Engineer: The target is an HMA domain-containing protein from Peptoniphilaceae, possibly a single domain of it, and the binder is an antibody Fv.

Target: MKVKYKVESDDLCPNCAAKIEEAVKKIDGVNDANLSFLTLKLKMELADGANEDAIFDEANRLADKLEPGTVLVR

Starting design: VH: EVQLVQSGAEVKKPGESLKISCKGSGYNFTDSAIGWVRQMPGKGLEWMGLISPGIDKPEYSPSFQGQVTISADKSITTAYLQWSSLKASDTAMYYCARLYRIGGHLLNSWGQGTLVTVSS VL: DIVMTQTPLSSPVTLGQPASISCRSSQSLDDPNGNARLSWLQQRPGQPPRLLIYEASNRASGVPDRFSGSGAGTDFTLKISRVEAEDVGVYYCMQNSYLPLTFGGGTKVEIK

Predicted starting complex, target first:
Amino acid sequence: MKVKYKVESDDLCPNCAAKIEEAVKKIDGVNDANLSFLTLKLKMELADGANEDAIFDEANRLADKLEPGTVLVR
Amino acid sequence: EVQLVQSGAEVKKPGESLKISCKGSGYNFTDSAIGWVRQMPGKGLEWMGLISPGIDKPEYSPSFQGQVTISADKSITTAYLQWSSLKASDTAMYYCARLYRIGGHLLNSWGQGTLVTVSS
Amino acid sequence: DIVMTQTPLSSPVTLGQPASISCRSSQSLDDPNGNARLSWLQQRPGQPPRLLIYEASNRASGVPDRFSGSGAGTDFTLKISRVEAEDVGVYYCMQNSYLPLTFGGGTKVEIK
């Protein structure tokens, strides 16, 4: 299942985007992820039966933890 | 002062290899990406792809995937665009651009261009 | 790929008169805050492109206030309130809402 979230951030750099992307890839139920600092979009491929709401909440937590002020928007 | 200085014009024959450069100065090289844009003679602008030097990760427009290699050497703050085998259709002006984000806005700064001419 | 359609292809204008350039995208370019991921570039003859407008309406540093951008969604406009000789060149819109980045075909502004 493919999902896409918009990203709000003032200062997302390429390195920052890469850190968030790698962290999101490690969430249970995430098969792949891509975060573009150019478009400010996070795309994820979720495993069958994955809990999207739980994954969204964890991805949002990691984004802010790694880059304070970064918010995912559905 | 942010500057992107590109290598000089090239005259090549089909089948030859080429590597052109874009040296950045006046900013933290690893906090930005360097994009490459092609402009064929008399034509508009085409996005080729970029390199994020801090993570050494190139990204390509589908039209250019497998056609060129984009790379960087952060020790000398330089990005590269490279062909293993040039074609006459590669004749164009090539620009590098710094891509960076300030205050939520994506901004860019451009190099002066490198003219590549490929002819028999 | 997102198609960016510019009109007109050529805009001959009398010195001191206004110019207006249209850019239409094949999909909405809006971000979460309602700002559009749309830029305008100027390319003077023999020069590299130069950023004029970012996020549809914000002038880049050093850009005269006779340049203004507007629009949202799929429809965008660049206006030059009074064209000067130094404004001759080709103007491009560019979107960064989707990958790959794409440009409009360009609009040539020239003095008639």

Where is the site?

Analyst: It centres on the target's Phe37–Leu38 loop, with helix residues such as Pro14 and Ala18 and a lysine-bearing sheet around it. Numbering is sequential along each chain, not by an antibody scheme. All structures and effects here are computed; no binding has been measured.

Engineer: Is complex formation favoured or disfavoured by light-chain Y98E?

Analyst: Favoured, in the prediction. This CDR-L3 tyrosine only grazes the target, whereas glutamate forms salt bridges with target Lys4, Lys41 and Lys43. Some heavy-chain contacts shift too, but charge complementarity is the likely cause. This design becomes the reference, the best so far, on which substitutions are made and judged.

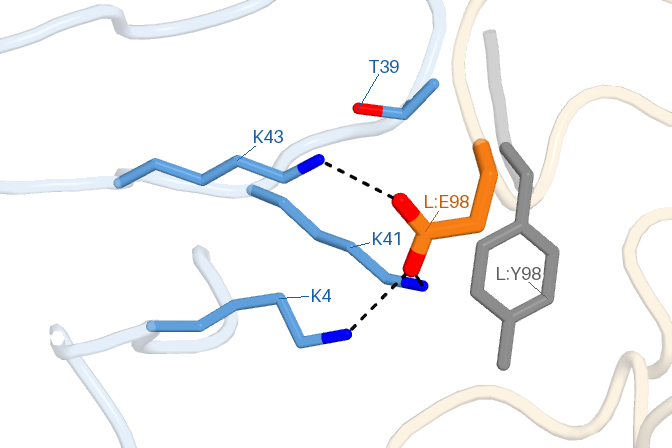
Light-chain Y98E with target Lys4, Thr39, Lys41 and Lys43, showing the old side chain in gray, the new in orange and target residues in blue. Only one of the repeated predictions is pictured each time, with dashes for its possible hydrogen bonds; the text counts only contacts that most of the models share.

Engineer: How do heavy-chain S52D + light-chain N96V affect the thermodynamic favourability of binding?

Analyst: It is predicted to fall sharply, so the reference stays. Light-chain Val96 cannot keep asparagine's hydrogen bond to the backbone of target Leu38, and heavy-chain Asp52 presses against target Pro14, which serine hardly reaches. Placing a charge against that nonpolar ring may be costly, but neither substitution is isolated.

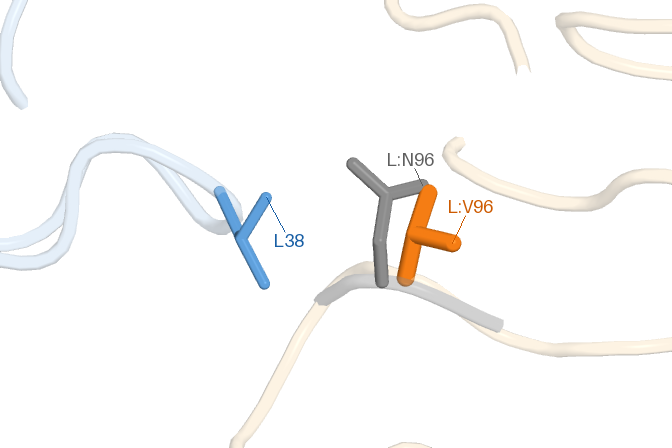
Light-chain N96V beside target Leu38.

Engineer: Would light-chain E98I bind more weakly than the reference, or more strongly?

Analyst: More weakly, by prediction. Isoleucine gives up the salt bridges and merely brushes target Thr39 and Lys41, supporting the idea that this position needs negative charge. The glutamate stays.

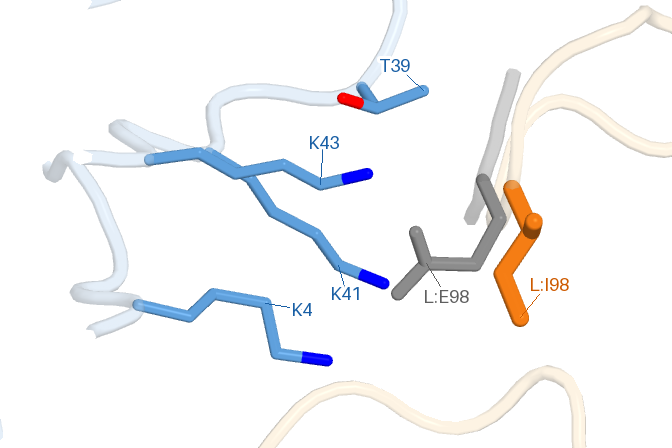
Light-chain E98I with target Lys4, Thr39, Lys41 and Lys43.

Engineer: Do heavy-chain I55V + light-chain L99D favour or disfavour complex formation?

Analyst: They favour it in the model, and both enter the reference. In CDR-H2, the smaller Val55 still meets target Ala18 and adds Asn15. Light-chain Asp99 trades leucine's packing against target Leu38 and Thr39 for a hydrogen bond to Ser36. Either change could supply the gain.

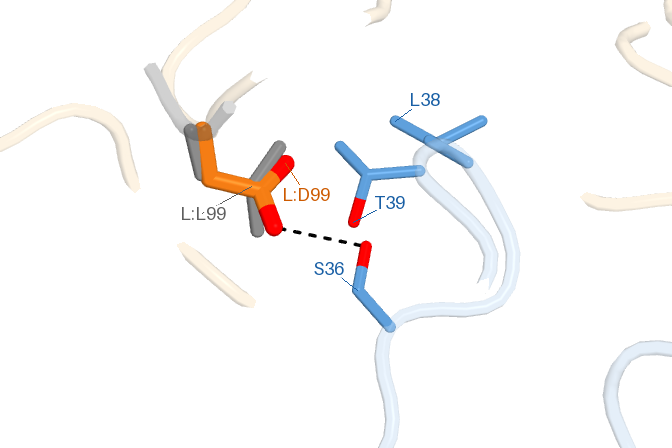
Light-chain L99D with target Ser36, Leu38 and Thr39.

Engineer: What happens to the favourability of binding with light-chain R37I + D99Y?

Analyst: It drops steeply in the prediction, and neither is kept. In CDR-L1, Ile37 loses arginine's hydrogen bond to the backbone of target Thr39 and finds no lasting contact. Light-chain Tyr99 rests against target Leu38 but forfeits the bond to Ser36. The new contacts apparently cannot repay these polar losses.

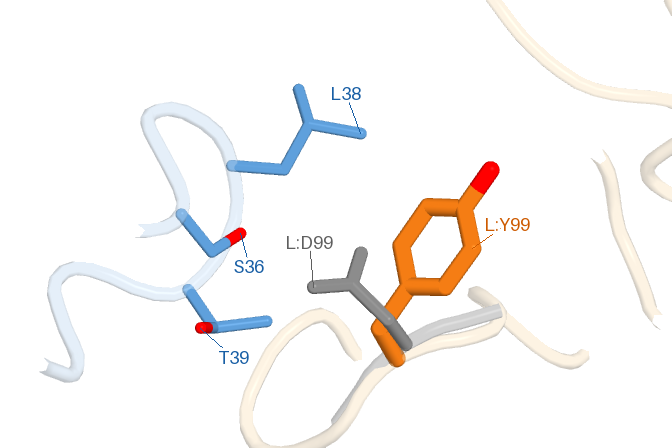
Light-chain D99Y with target Ser36, Leu38 and Thr39.

Engineer: Would light-chain N96S + S97E bind more weakly or more strongly?

Analyst: Probably neither; predicted binding is roughly equal, so the reference holds. Light-chain Ser96 loses the bond to target Leu38. Light-chain Glu97 gains a salt bridge to target Lys41 while neighbouring Glu98 loses its own, suggesting that the lysine just changes partners.

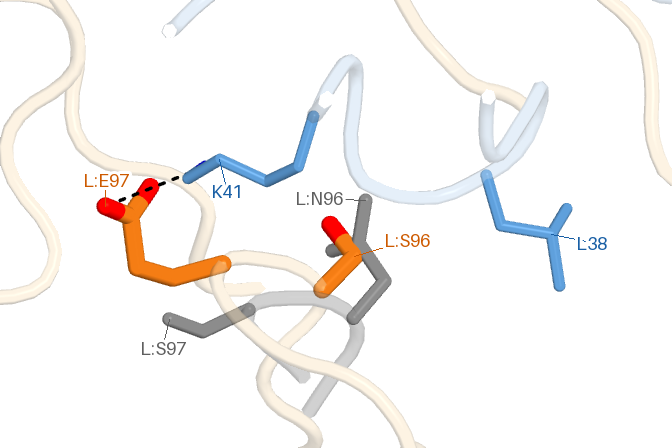
Light-chain N96S + S97E with target Leu38 and Lys41.

Engineer: Is complex formation favoured or disfavoured by light-chain P32N + N96S?

Analyst: Neither, as modelled, and the reference stands. In CDR-L1, Asn32 stays against target Lys6 and adds a hydrogen bond to it, while light-chain Ser96 again lacks the bond to target Leu38. These effects may cancel, or both may be small.

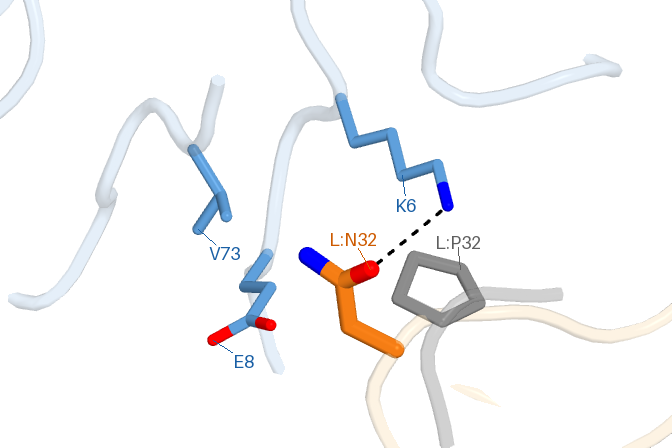
Light-chain P32N with target Lys6, Glu8 and Val73.

Engineer: How does the favourability of binding respond to heavy-chain T30H + S32L?

Analyst: It goes down in the model, so both are dropped. Old and new side chains at these CDR-H1 positions only skim the target around Pro14 and Asn15. The cost may be indirect: heavy-chain Gly104 loses its backbone hydrogen bond with target Asp10, and light-chain Arg37 its bond to target Thr39.

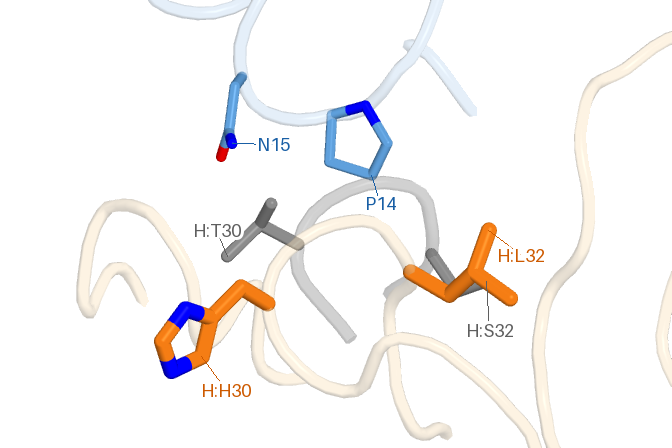
Heavy-chain T30H + S32L with target Pro14 and Asn15.

Engineer: Would heavy-chain A33V + L99F bind more weakly than the reference, or more strongly?

Analyst: More strongly, the prediction says, and this design becomes the reference. In CDR-H1, Ala33 reaches only target Phe37, while valine also meets Pro14 and Leu38. In CDR-H3, Phe99 lies against target Leu38 as leucine does. Fuller coverage of this hydrophobic patch plausibly helps, though the credit cannot be divided. The gain comes despite heavy-chain Glu59 approaching the like-charged target Glu21.

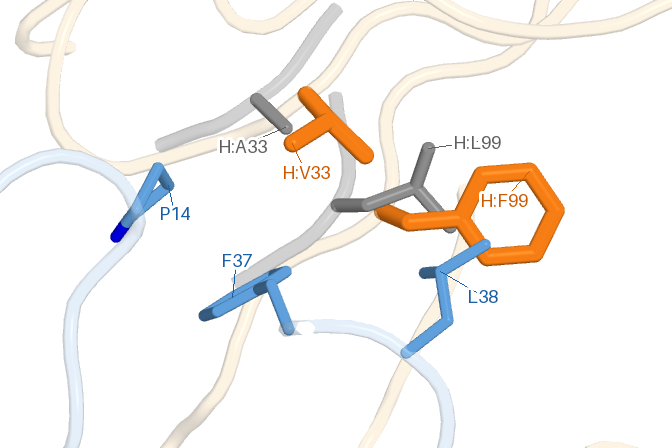
Heavy-chain A33V + L99F with target Pro14, Phe37 and Leu38.

Engineer: Do heavy-chain S32A + light-chain D99L favour or disfavour the complex?

Analyst: Neither; predicted formation is unaffected, and the reference stays. Heavy-chain Ala32, like serine, scarcely reaches target Pro14. Light-chain Leu99 exchanges the bond to target Ser36 for packing against Leu38 and Thr39. That hints that aspartate is not essential here, despite belonging to an earlier favourable pair.

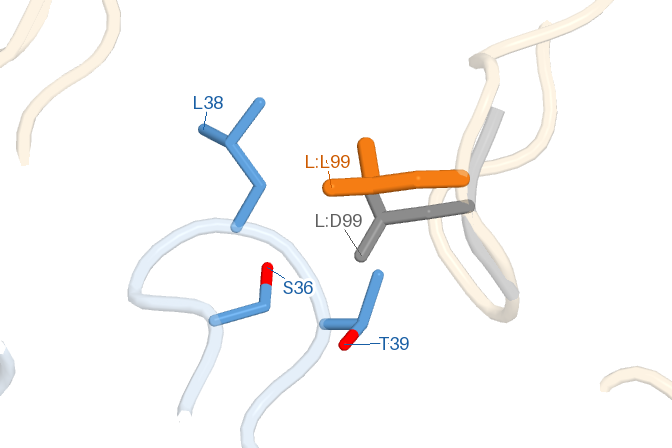
Light-chain D99L with target Ser36, Leu38 and Thr39.

Engineer: How is the favourability of binding affected by heavy-chain V33I + R101Q?

Analyst: It is computed to decrease, so neither carries forward. Heavy-chain Ile33 keeps valine's partners. In CDR-H3, Gln101 still lies against target Phe37 and Leu40 but lacks arginine's hydrogen bonds to the Phe37 and Leu38 backbone. That loss is the likelier cause, although isoleucine's bulk could contribute.

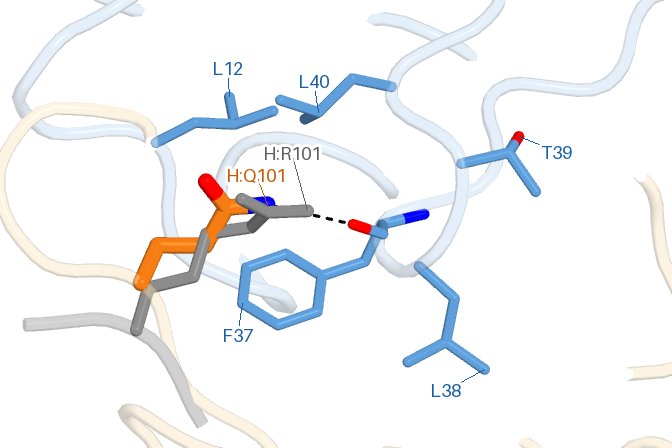
Heavy-chain R101Q with target Leu12, Phe37, Leu38, Thr39 and Leu40.

Engineer: Would heavy-chain L50I + S52A weaken or strengthen binding?

Analyst: Expected binding is about equal, leaving the reference in place. In CDR-H2, Ile50 preserves the contact with target Leu38, and Ala52 remains at the fringe of target Pro14. Both conservative changes seem tolerated.

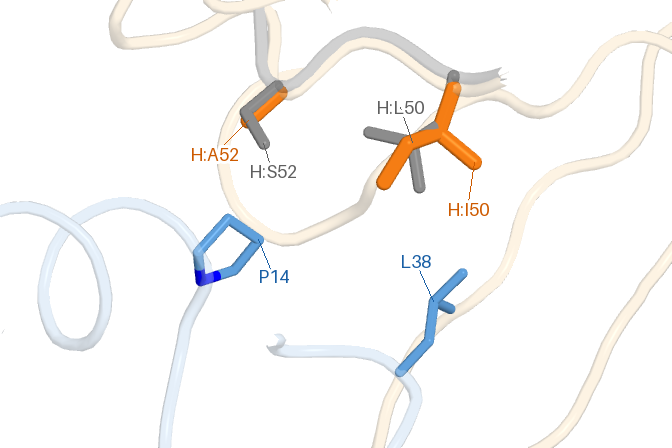
Heavy-chain L50I + S52A with target Pro14 and Leu38.

Engineer: Is complex formation favoured or disfavoured by heavy-chain D31V + light-chain P32D?

Analyst: Neither, by prediction, so they are not kept. Heavy-chain position 31 stays peripheral. Light-chain Asp32 forms a salt bridge with target Lys6 but also sits near target Glu8, so repulsion may offset attraction.

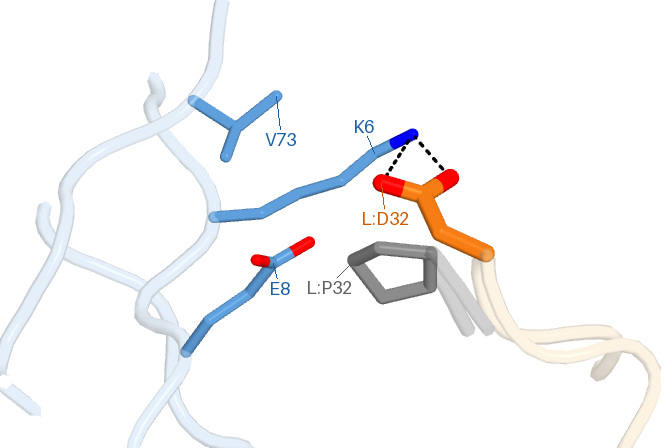
Light-chain P32D with target Lys6, Glu8 and Val73.

Engineer: What do heavy-chain L50V + light-chain D99E do to the favourability of binding?

Analyst: It is essentially unaffected in the model, and the reference holds. Heavy-chain Val50 still touches target Leu38, and light-chain Glu99 still hydrogen-bonds to target Ser36. Both contacts appear to accommodate a different side-chain length.

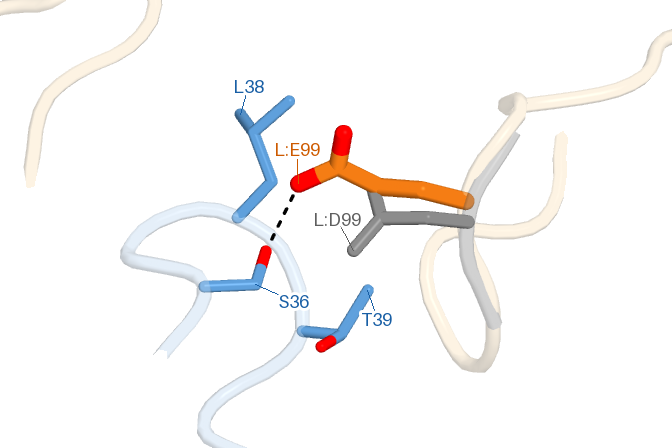
Light-chain D99E with target Ser36, Leu38 and Thr39.

Engineer: Would heavy-chain R101Y + light-chain E98R bind more weakly or more strongly?

Analyst: More weakly, as predicted, so the reference stays. Heavy-chain Tyr101 retains arginine's backbone hydrogen bonds and packing. Light-chain Arg98, however, replaces the salt bridges with positive charge near target Lys4 and Lys41. The charge reversal is the probable cause, consistent with E98I.

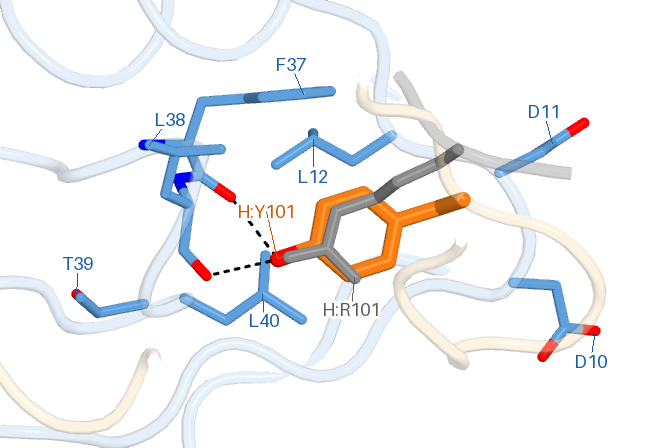
Heavy-chain R101Y with target residues including Asp10, Phe37, Leu38 and Leu40.

Engineer: Does light-chain N96Y favour or disfavour complex formation?

Analyst: Neither, in the prediction, and it is not kept. Tyrosine loses the bond to the backbone of target Leu38, while light-chain Asp99 gains one to target Thr39. As with serine, asparagine's bond looks dispensable. The large drop with heavy-chain S52D + light-chain N96V therefore more likely reflects the aspartate, or something particular to valine.

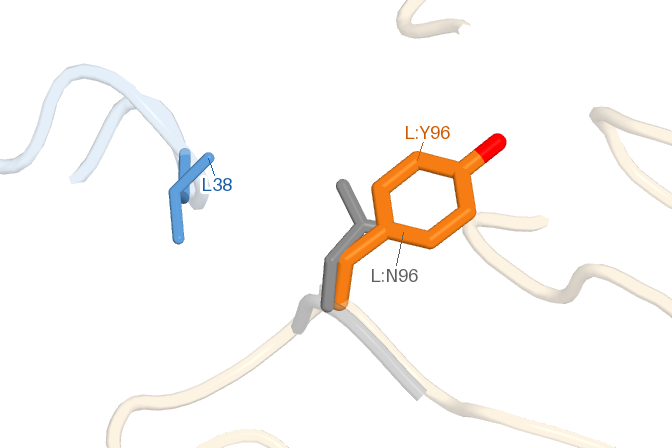
Light-chain N96Y beside target Leu38.

Engineer: Which design ranks highest overall?

Analyst: The one carrying heavy-chain A33V + I55V + L99F and light-chain Y98E + L99D. It is predicted to bind far better than the start, with a confidently modelled interface.

Its sequence: VH: EVQLVQSGAEVKKPGESLKISCKGSGYNFTDSVIGWVRQMPGKGLEWMGLISPGVDKPEYSPSFQGQVTISADKSITTAYLQWSSLKASDTAMYYCARFYRIGGHLLNSWGQGTLVTVSS VL: DIVMTQTPLSSPVTLGQPASISCRSSQSLDDPNGNARLSWLQQRPGQPPRLLIYEASNRASGVPDRFSGSGAGTDFTLKISRVEAEDVGVYYCMQNSEDPLTFGGGTKVEIK

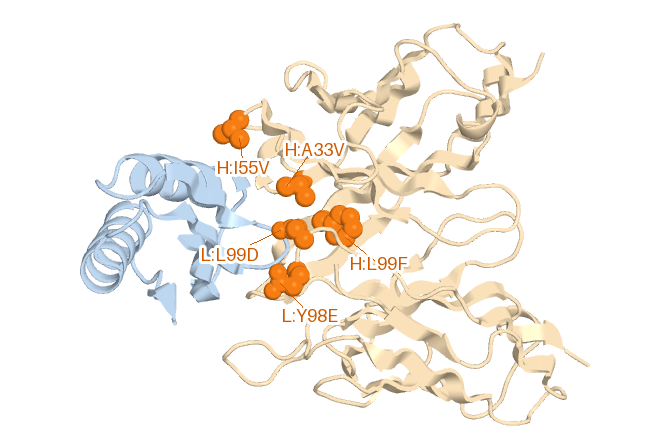
The whole final complex, with the target in pale blue, the binder in pale orange and side chains differing from the start as orange spheres.

Engineer: What does this target want from a binder?

Analyst: Most clearly, the predictions favour glutamate at light-chain 98, facing target Lys4, Lys41 and Lys43. They also favour hydrophobic cover over target Pro14, Phe37 and Leu38, supplied by heavy-chain Val33 and Phe99 with an aliphatic residue at heavy-chain 50, while heavy-chain Val55 meets the helix. Hydrogen bonds to the target loop's backbone, from heavy-chain Arg101 and light-chain Arg37, appear worth keeping, though that evidence comes from paired substitutions. Light-chain 32, 96 and 99 tolerate several side chains.

The predictions disfavour isoleucine or positive charge at light-chain 98. More tentatively, they argue against aspartate at heavy-chain 52, added bulk at heavy-chain 30 and 32, and side chains that abandon the arginines' bonds to the target's loop.